Substitutions in a nanobody against a minor tail protein

The target is a minor tail protein from Pseudomonadota: MPGTWKSRTRRNRSVLIKDPDATLDYGVDWSDYLEAGETLTMSSWSATPAGELALTGEANGASSASVVVAGGTRGRVYRLTNRVTTSAGRTDERSITIRVEHR

Starting nanobody (VHH), numbered sequentially along the chain: EVQLVESGGRLVRTGGSLRLSCAASGDISNIKRIGWFRQAPGKEREVVAEIKLSEDKRWHADFVKGRFTISRDNAKNTVYLQMNSLKPEDTAVYYCAAFESLGGWILILHWGQGTQVTVSS

All structures and binding outcomes here are computational predictions about the interface, and none has been tested by experiment.

1. W59P, in CDR2, is predicted to bind more tightly than the starting nanobody. Trp59 rests against target Ala62, whereas proline makes no lasting contact. The pose shifts, and binder Arg33 gains a hydrogen bond to the backbone of target Ser63 and packing against Ser63 and Ser64, so the benefit may be indirect. This design becomes the incumbent, the best so far and the basis for further substitutions.

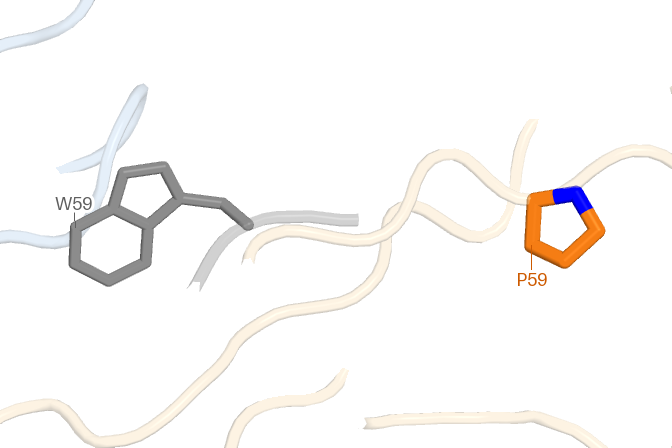
W59P with the old binder laid onto the new pose, old side chain gray and new one orange; target residues, blue in close-ups, are too distant to be drawn here. Throughout, dashed lines are the polar contacts of just the one model drawn; the text follows the consensus of the predictions, so the two can differ.

2. R33G/F99W/L109F gives a large predicted loss. Gly33, in CDR1, gives up arginine's salt bridge to target Asp29 and its hydrogen bonds to Ser63. In CDR3, Trp99 finds no stable partner, and Phe109 lies against target Asp25 and Tyr26 without leucine's backbone hydrogen bond to Asp25. The shifted pose also breaks the backbone bond between binder Trp105 and target Asp29, suggesting that CDR3 pairs less well with the target strand.

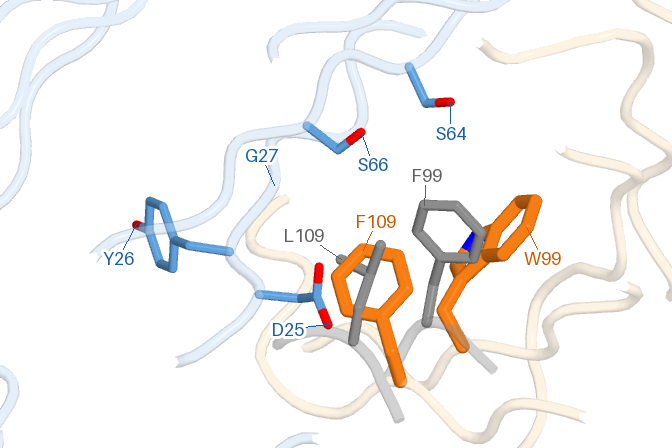
L109F and F99W with target Asp25, Tyr26, Gly27, Ser64 and Ser66.

3. R33Y/W105G leaves predicted binding about the same. Tyr33 loses the salt bridge but hydrogen-bonds to target Asp29 and Ser63 and packs against Asp29 and Ser64. Gly105, in CDR3, sheds tryptophan's packing against target Val28, Asp29 and Arg94 to Ile96, yet keeps the backbone bond to Asp29. The large indole ring therefore appears dispensable in this combination. Design 1 remains the incumbent.

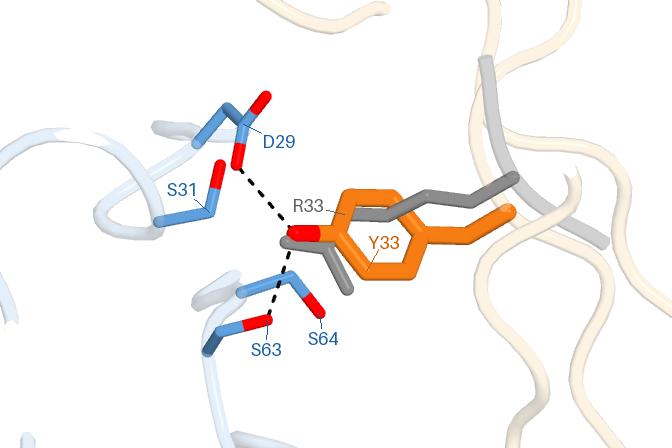
R33Y with target Asp29, Ser31, Ser63 and Ser64.

4. With R33Y/L107W/L109N, predicted binding is far weaker. The nanobody cannot be placed reliably, so its new contacts are unknown. In the incumbent, CDR3 residues Leu107 and Leu109 form backbone hydrogen bonds with target Gly27 and Asp25, respectively, and pack along that strand. Since design 3 tolerates Tyr33, the leucine substitutions are the likelier cause.

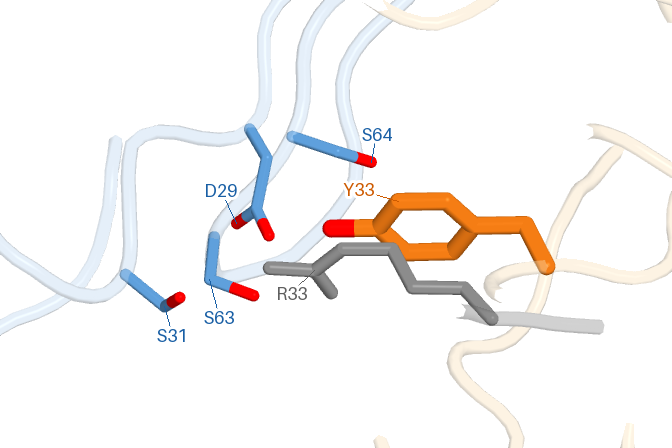
R33Y shown beside target Asp29, Ser31, Ser63 and Ser64.

5. K32R/K52R/W105G is predicted to bind better. Binder position 32, in CDR1, has no persistent contact as lysine or arginine, and position 52, in CDR2, only grazes target Ser31 and Ser63 either way. Gly105 again drops the tryptophan packing and retains its backbone bond to target Asp29. As the pose shifts, binder Asp62 gains hydrogen bonds to target Ser63, while binder Val47 leaves target Asn60 and Gly61. No single substitution can be credited, and all three pass into the new incumbent alongside Pro59.

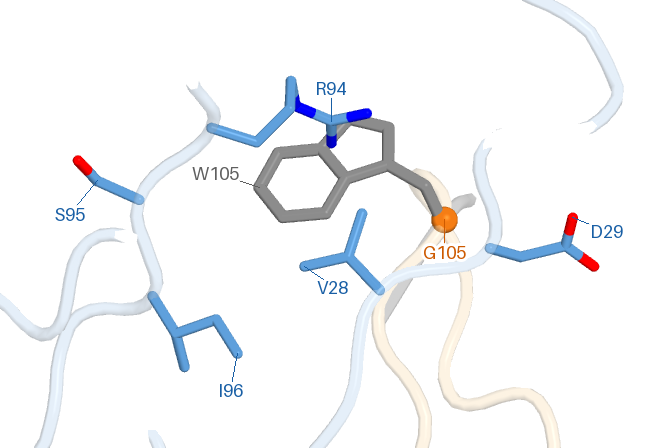
W105G with target Val28, Asp29, Arg94, Ser95 and Ile96.

6. R33N/S101K/L102F is predicted to bind much more weakly. The nanobody adopts a different pose, in which neither Asn33 nor Lys101 holds a contact. Where Leu102 in CDR3 meets only target Leu16, Phe102 reaches Ser14 to Leu16, Tyr26 and Ile96, with a backbone hydrogen bond to Tyr26. This broader packing apparently cannot make up for losing the links from binder Arg33 to target Asp29 and Ser63.

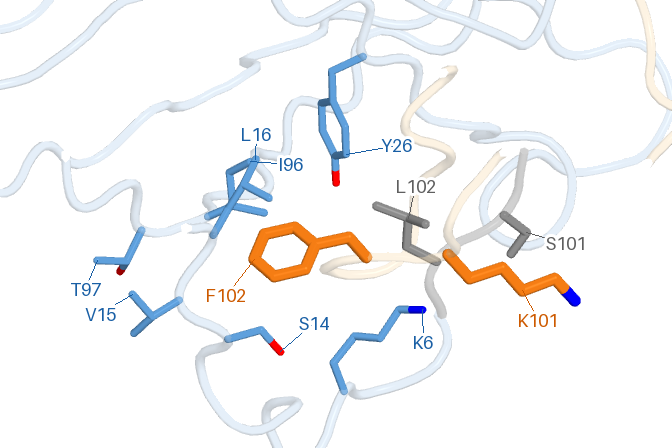
L102F and S101K with target residues including Ser14, Val15, Leu16, Tyr26 and Ile96.

7. R33H/R52S/L107I brings a large predicted loss. No dependable pose emerges. The substitutions remove the arginine that pairs with target Asp29, shorten a side chain near target Ser31, and alter the leucine lying over target Gly27 to Asp29. Histidine is shorter than arginine and mostly uncharged, and isoleucine branches closer to the backbone than leucine. Either difference could matter, but the effects cannot be separated.

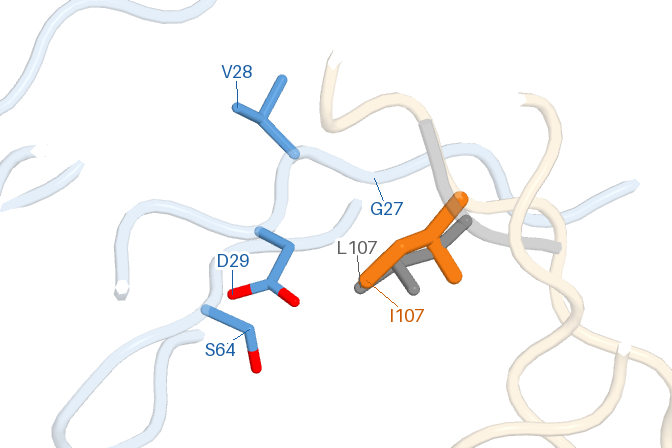
L107I with target Gly27, Val28, Asp29 and Ser64.

8. For R33Y/G103A/I106F, predicted binding is essentially unchanged. Tyr33 exchanges the salt bridge to target Asp29 for a hydrogen bond and packing, and binder Arg32 takes up a salt bridge to that aspartate. In CDR3, position 103 still has no steady partner, while Phe106 extends isoleucine's contact with target Ile96 to Val28 and Ser95. Binder Asp62 loses its bonds to target Ser63, perhaps offsetting these additions. Design 5 stays the incumbent.

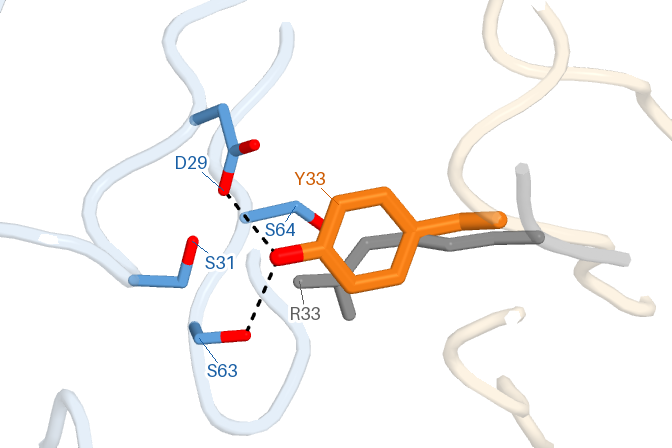
R33Y near target Asp29, Ser31, Ser63 and Ser64.

9. R52Y alone is predicted to bind far worse. Tyr52 hydrogen-bonds to target Ser63, which Arg52 only brushes. However, binder Arg33 loses its packing against target Ser63 and Ser64, and binder Glu50 loses its hydrogen bond to Ser64. In this background the ring may disturb its neighbours' fit to the serines, at a cost that new packing elsewhere does not repay.

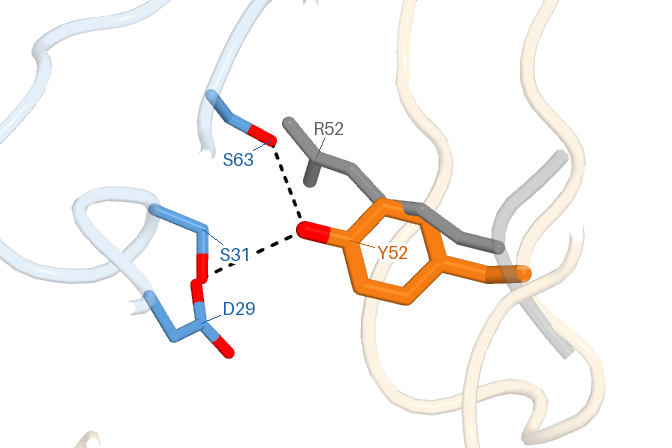
R52Y with target Asp29, Ser31 and Ser63.

10. R33Y/P59W yields a predicted gain. In place of arginine's salt bridge, Tyr33 hydrogen-bonds to target Asp29 and Ser63 and packs against Asp29 and Ser64, a polar patch that plausibly suits a hydroxyl carried on a flat ring. The restored Trp59 covers target Gly61 and Ala62, which proline does not engage. Binder Arg52 settles against target Ser31 and binder Phe99 against Ser64, although binder Asp62 releases Ser63. Neither substitution is isolated in this background, and both are carried into the new incumbent.

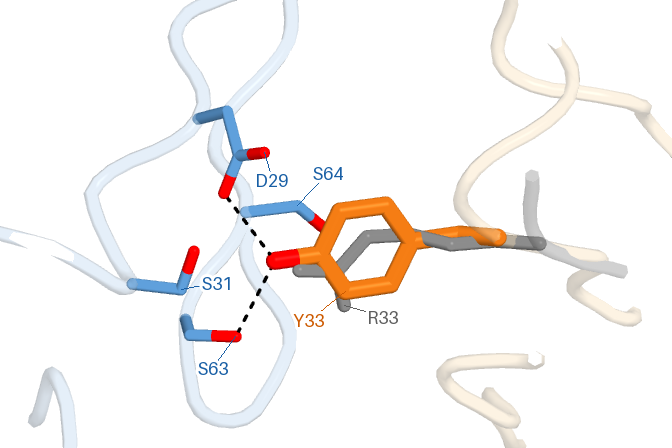
R33Y alongside target Asp29, Ser31, Ser63 and Ser64.

11. Y33T makes predicted binding much weaker. Threonine keeps none of tyrosine's contacts with target Asp29, Ser63 and Ser64. It also bears a hydroxyl, but is probably too short to reach them. Other contacts go too, including the salt bridge from binder Arg45 to target Asp25 and the hydrogen bond from binder Glu50 to target Ser64. This single substitution marks binder position 33 as central to the modelled interface.

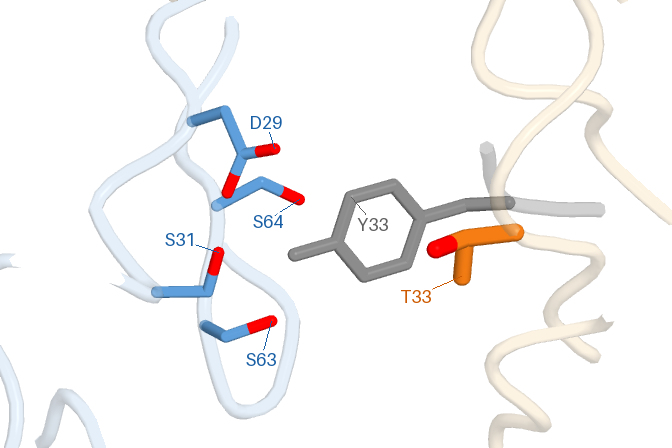
Y33T with target Asp29, Ser31, Ser63 and Ser64.

12. W59N/L107Y/I108W is predicted to bind far more weakly. Its placement is too uncertain to assign contacts. In the incumbent, Trp59 lies against target Gly61 and Ala62, Leu107 sits over target Gly27 to Asp29, and Ile108 only skims target Asp25 and Tyr26. Adjacent aromatic side chains may hinder the pairing of CDR3 with this strand, though a contribution from Asn59 cannot be excluded.

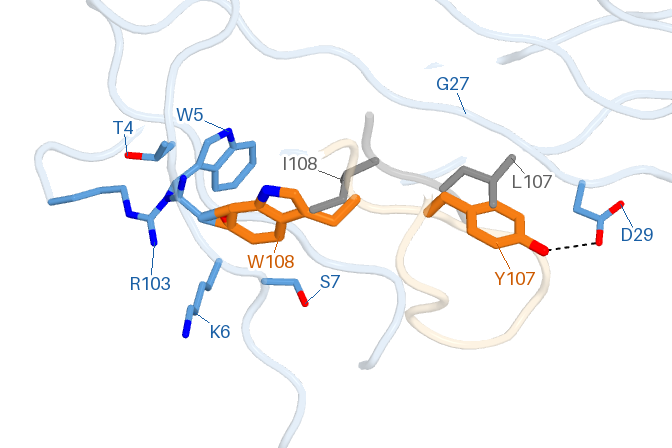
L107Y and I108W with target Thr4 to Ser7, Gly27, Asp29 and Arg103.

13. W59S has little effect on predicted binding. Tryptophan's packing against target Gly61 and Ala62 shrinks to a marginal contact with Ala62. In the shifted pose, binder Arg32 hydrogen-bonds to target Ser31 and binder Val47 meets target Asn60, which may compensate. A large side chain thus seems optional at binder position 59. Design 10 remains the incumbent.

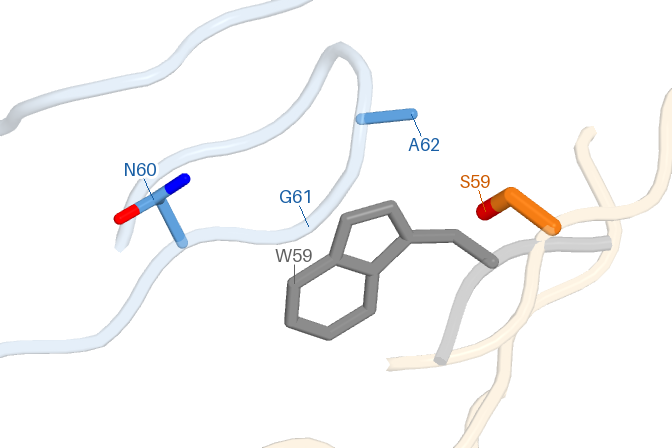
W59S with target Asn60, Gly61 and Ala62.

14. R52L/L109K produces a large predicted loss. The nanobody binds in another pose, with Leu52 away from target Ser31 and scarcely reaching Ala59. Lys109 forms a salt bridge to target Asp29, replacing leucine's backbone bond to Asp25 and its packing against Asp25 and Ser66. The new charge pair appears to be a poor exchange for the original strand alignment.

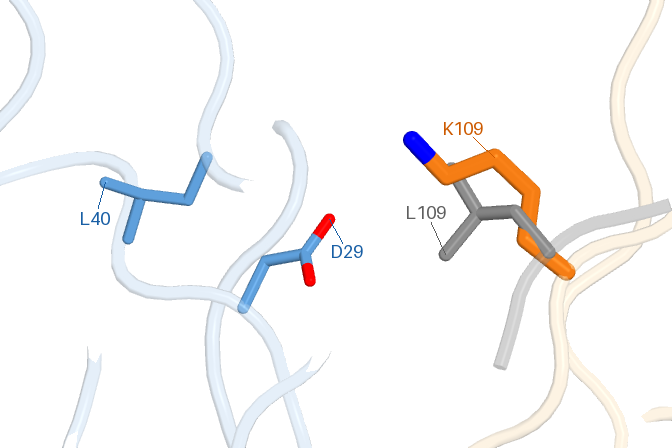
L109K with target Asp29 and Leu40, the old binder laid onto the new pose.

15. With L107K, the design is predicted to bind much worse. No trustworthy pose is found. Leu107 combines a backbone bond to target Gly27 with packing across Gly27, Val28 and Asp29. Although lysine could in principle pair with the aspartate, its charged, flexible side chain is probably ill suited to a site filled by a compact nonpolar group.

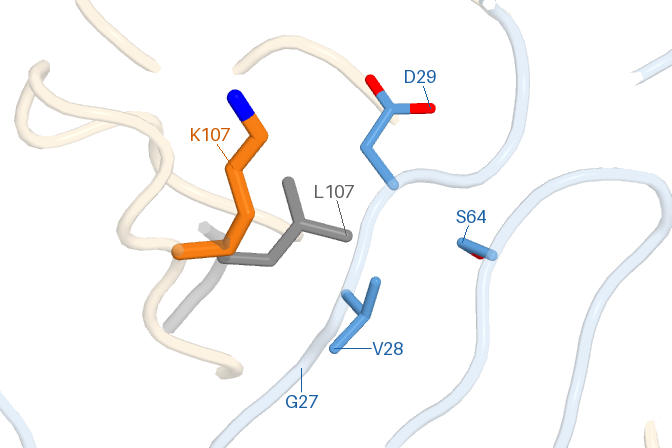
L107K with target Gly27, Val28, Asp29 and Ser64.

16. Y33K/L109E leads to far weaker predicted binding. The model does not settle on a pose, so only the former contacts offer clues. Lysine lacks the ring and hydroxyl with which Tyr33 engages target Asp29, Ser63 and Ser64. Glu109 would put a negative charge where leucine lies against target Asp25, making repulsion a plausible contributor.

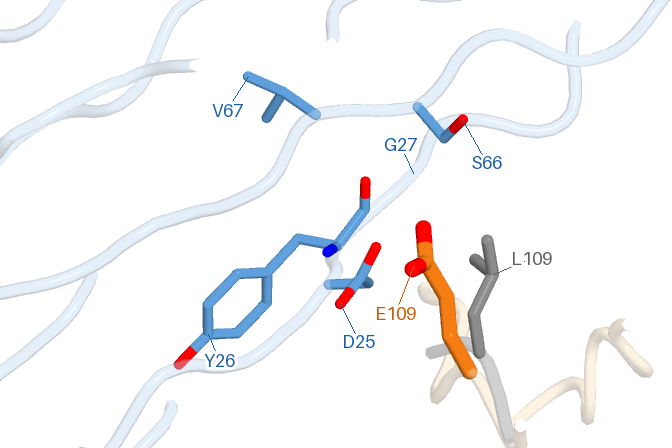
L109E laid onto the earlier design's pose, with target Asp25, Tyr26, Gly27, Ser66 and Val67.

17. R52Y/G105A is predicted to bind about as well as the incumbent, which is retained. Tyr52 preserves arginine's packing against target Ser31 and adds a hydrogen bond to it. Ala105 keeps the backbone bond to target Asp29 and also touches Arg94. The contrast with design 9, where Tyr52 bonds to target Ser63, suggests that its effect depends on its surroundings, as the two binders differ at positions 33, 59 and 105.

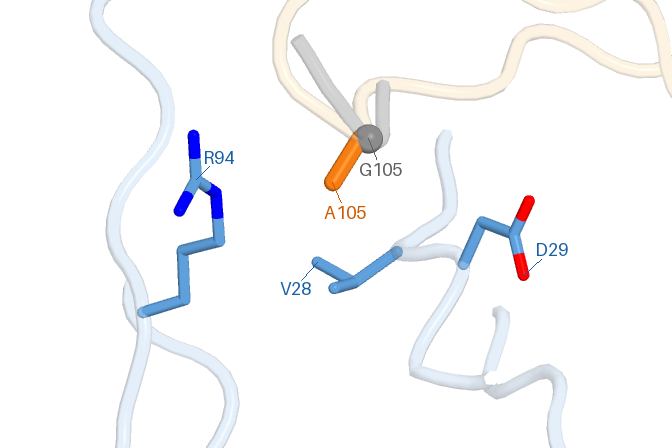
G105A with target Val28, Asp29 and Arg94.

18. L107S results in a large predicted loss. The binding geometry is left unresolved. Serine has the backbone groups needed to bond with target Gly27, but little of the nonpolar surface that leucine lays over Gly27 to Asp29. Together with design 15, this suggests that leucine's packing helps hold the backbone pairing in place.

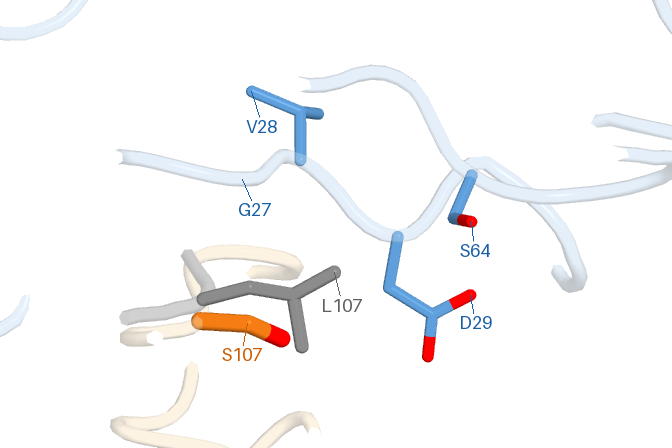
L107S with target Gly27, Val28, Asp29 and Ser64.

Design 10 is the best overall and is predicted to bind far more tightly than the starting nanobody. It differs from the start by K32R/R33Y/K52R/W105G, position 59 having returned to tryptophan.

Final sequence: EVQLVESGGRLVRTGGSLRLSCAASGDISNIRYIGWFRQAPGKEREVVAEIRLSEDKRWHADFVKGRFTISRDNAKNTVYLQMNSLKPEDTAVYYCAAFESLGGGILILHWGQGTQVTVSS

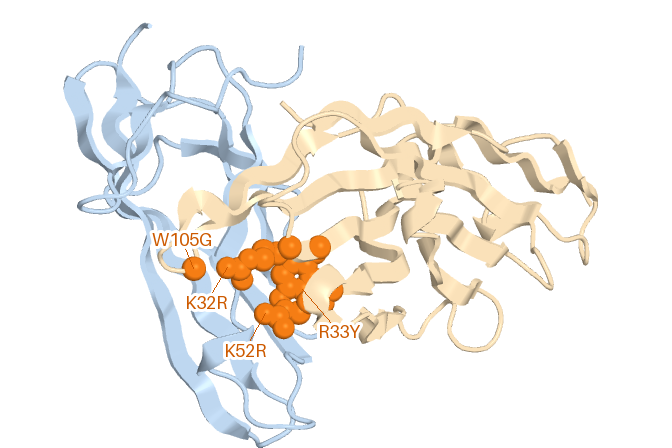
The whole final complex, with the target pale blue, the binder pale orange and side chains that differ from the start as orange spheres.

The predictions favor a binder whose CDR3 pairs with the target strand from Asp25 to Asp29, through backbone hydrogen bonds from binder positions 105, 107 and 109 to target Asp29, Gly27 and Asp25. Leucine is preferred at 107, where lysine or serine alone causes a large predicted loss and designs with isoleucine or aromatic residues fare similarly. Leucine is also favored at 109, although its replacements occur only in combinations. Position 105 can be as small as glycine or alanine. Around this core, binder Leu102 and Ile106 make nonpolar contacts with target Leu16 and Ile96, and framework residues Arg45 and Trp111 engage target Asp25.

At binder position 33, the predictions favor a long side chain that can bond with both target Asp29 and Ser63 while packing against Ser64. Tyrosine and arginine meet this need, and threonine does not. Position 59 is more permissive, and position 52 accepts arginine but tolerates tyrosine only in one of the settings tried. The predictions argue against short side chains at 33, against charged, polar or aromatic replacements for Leu107 and Leu109, and against new contacts gained at the expense of the strand pairing.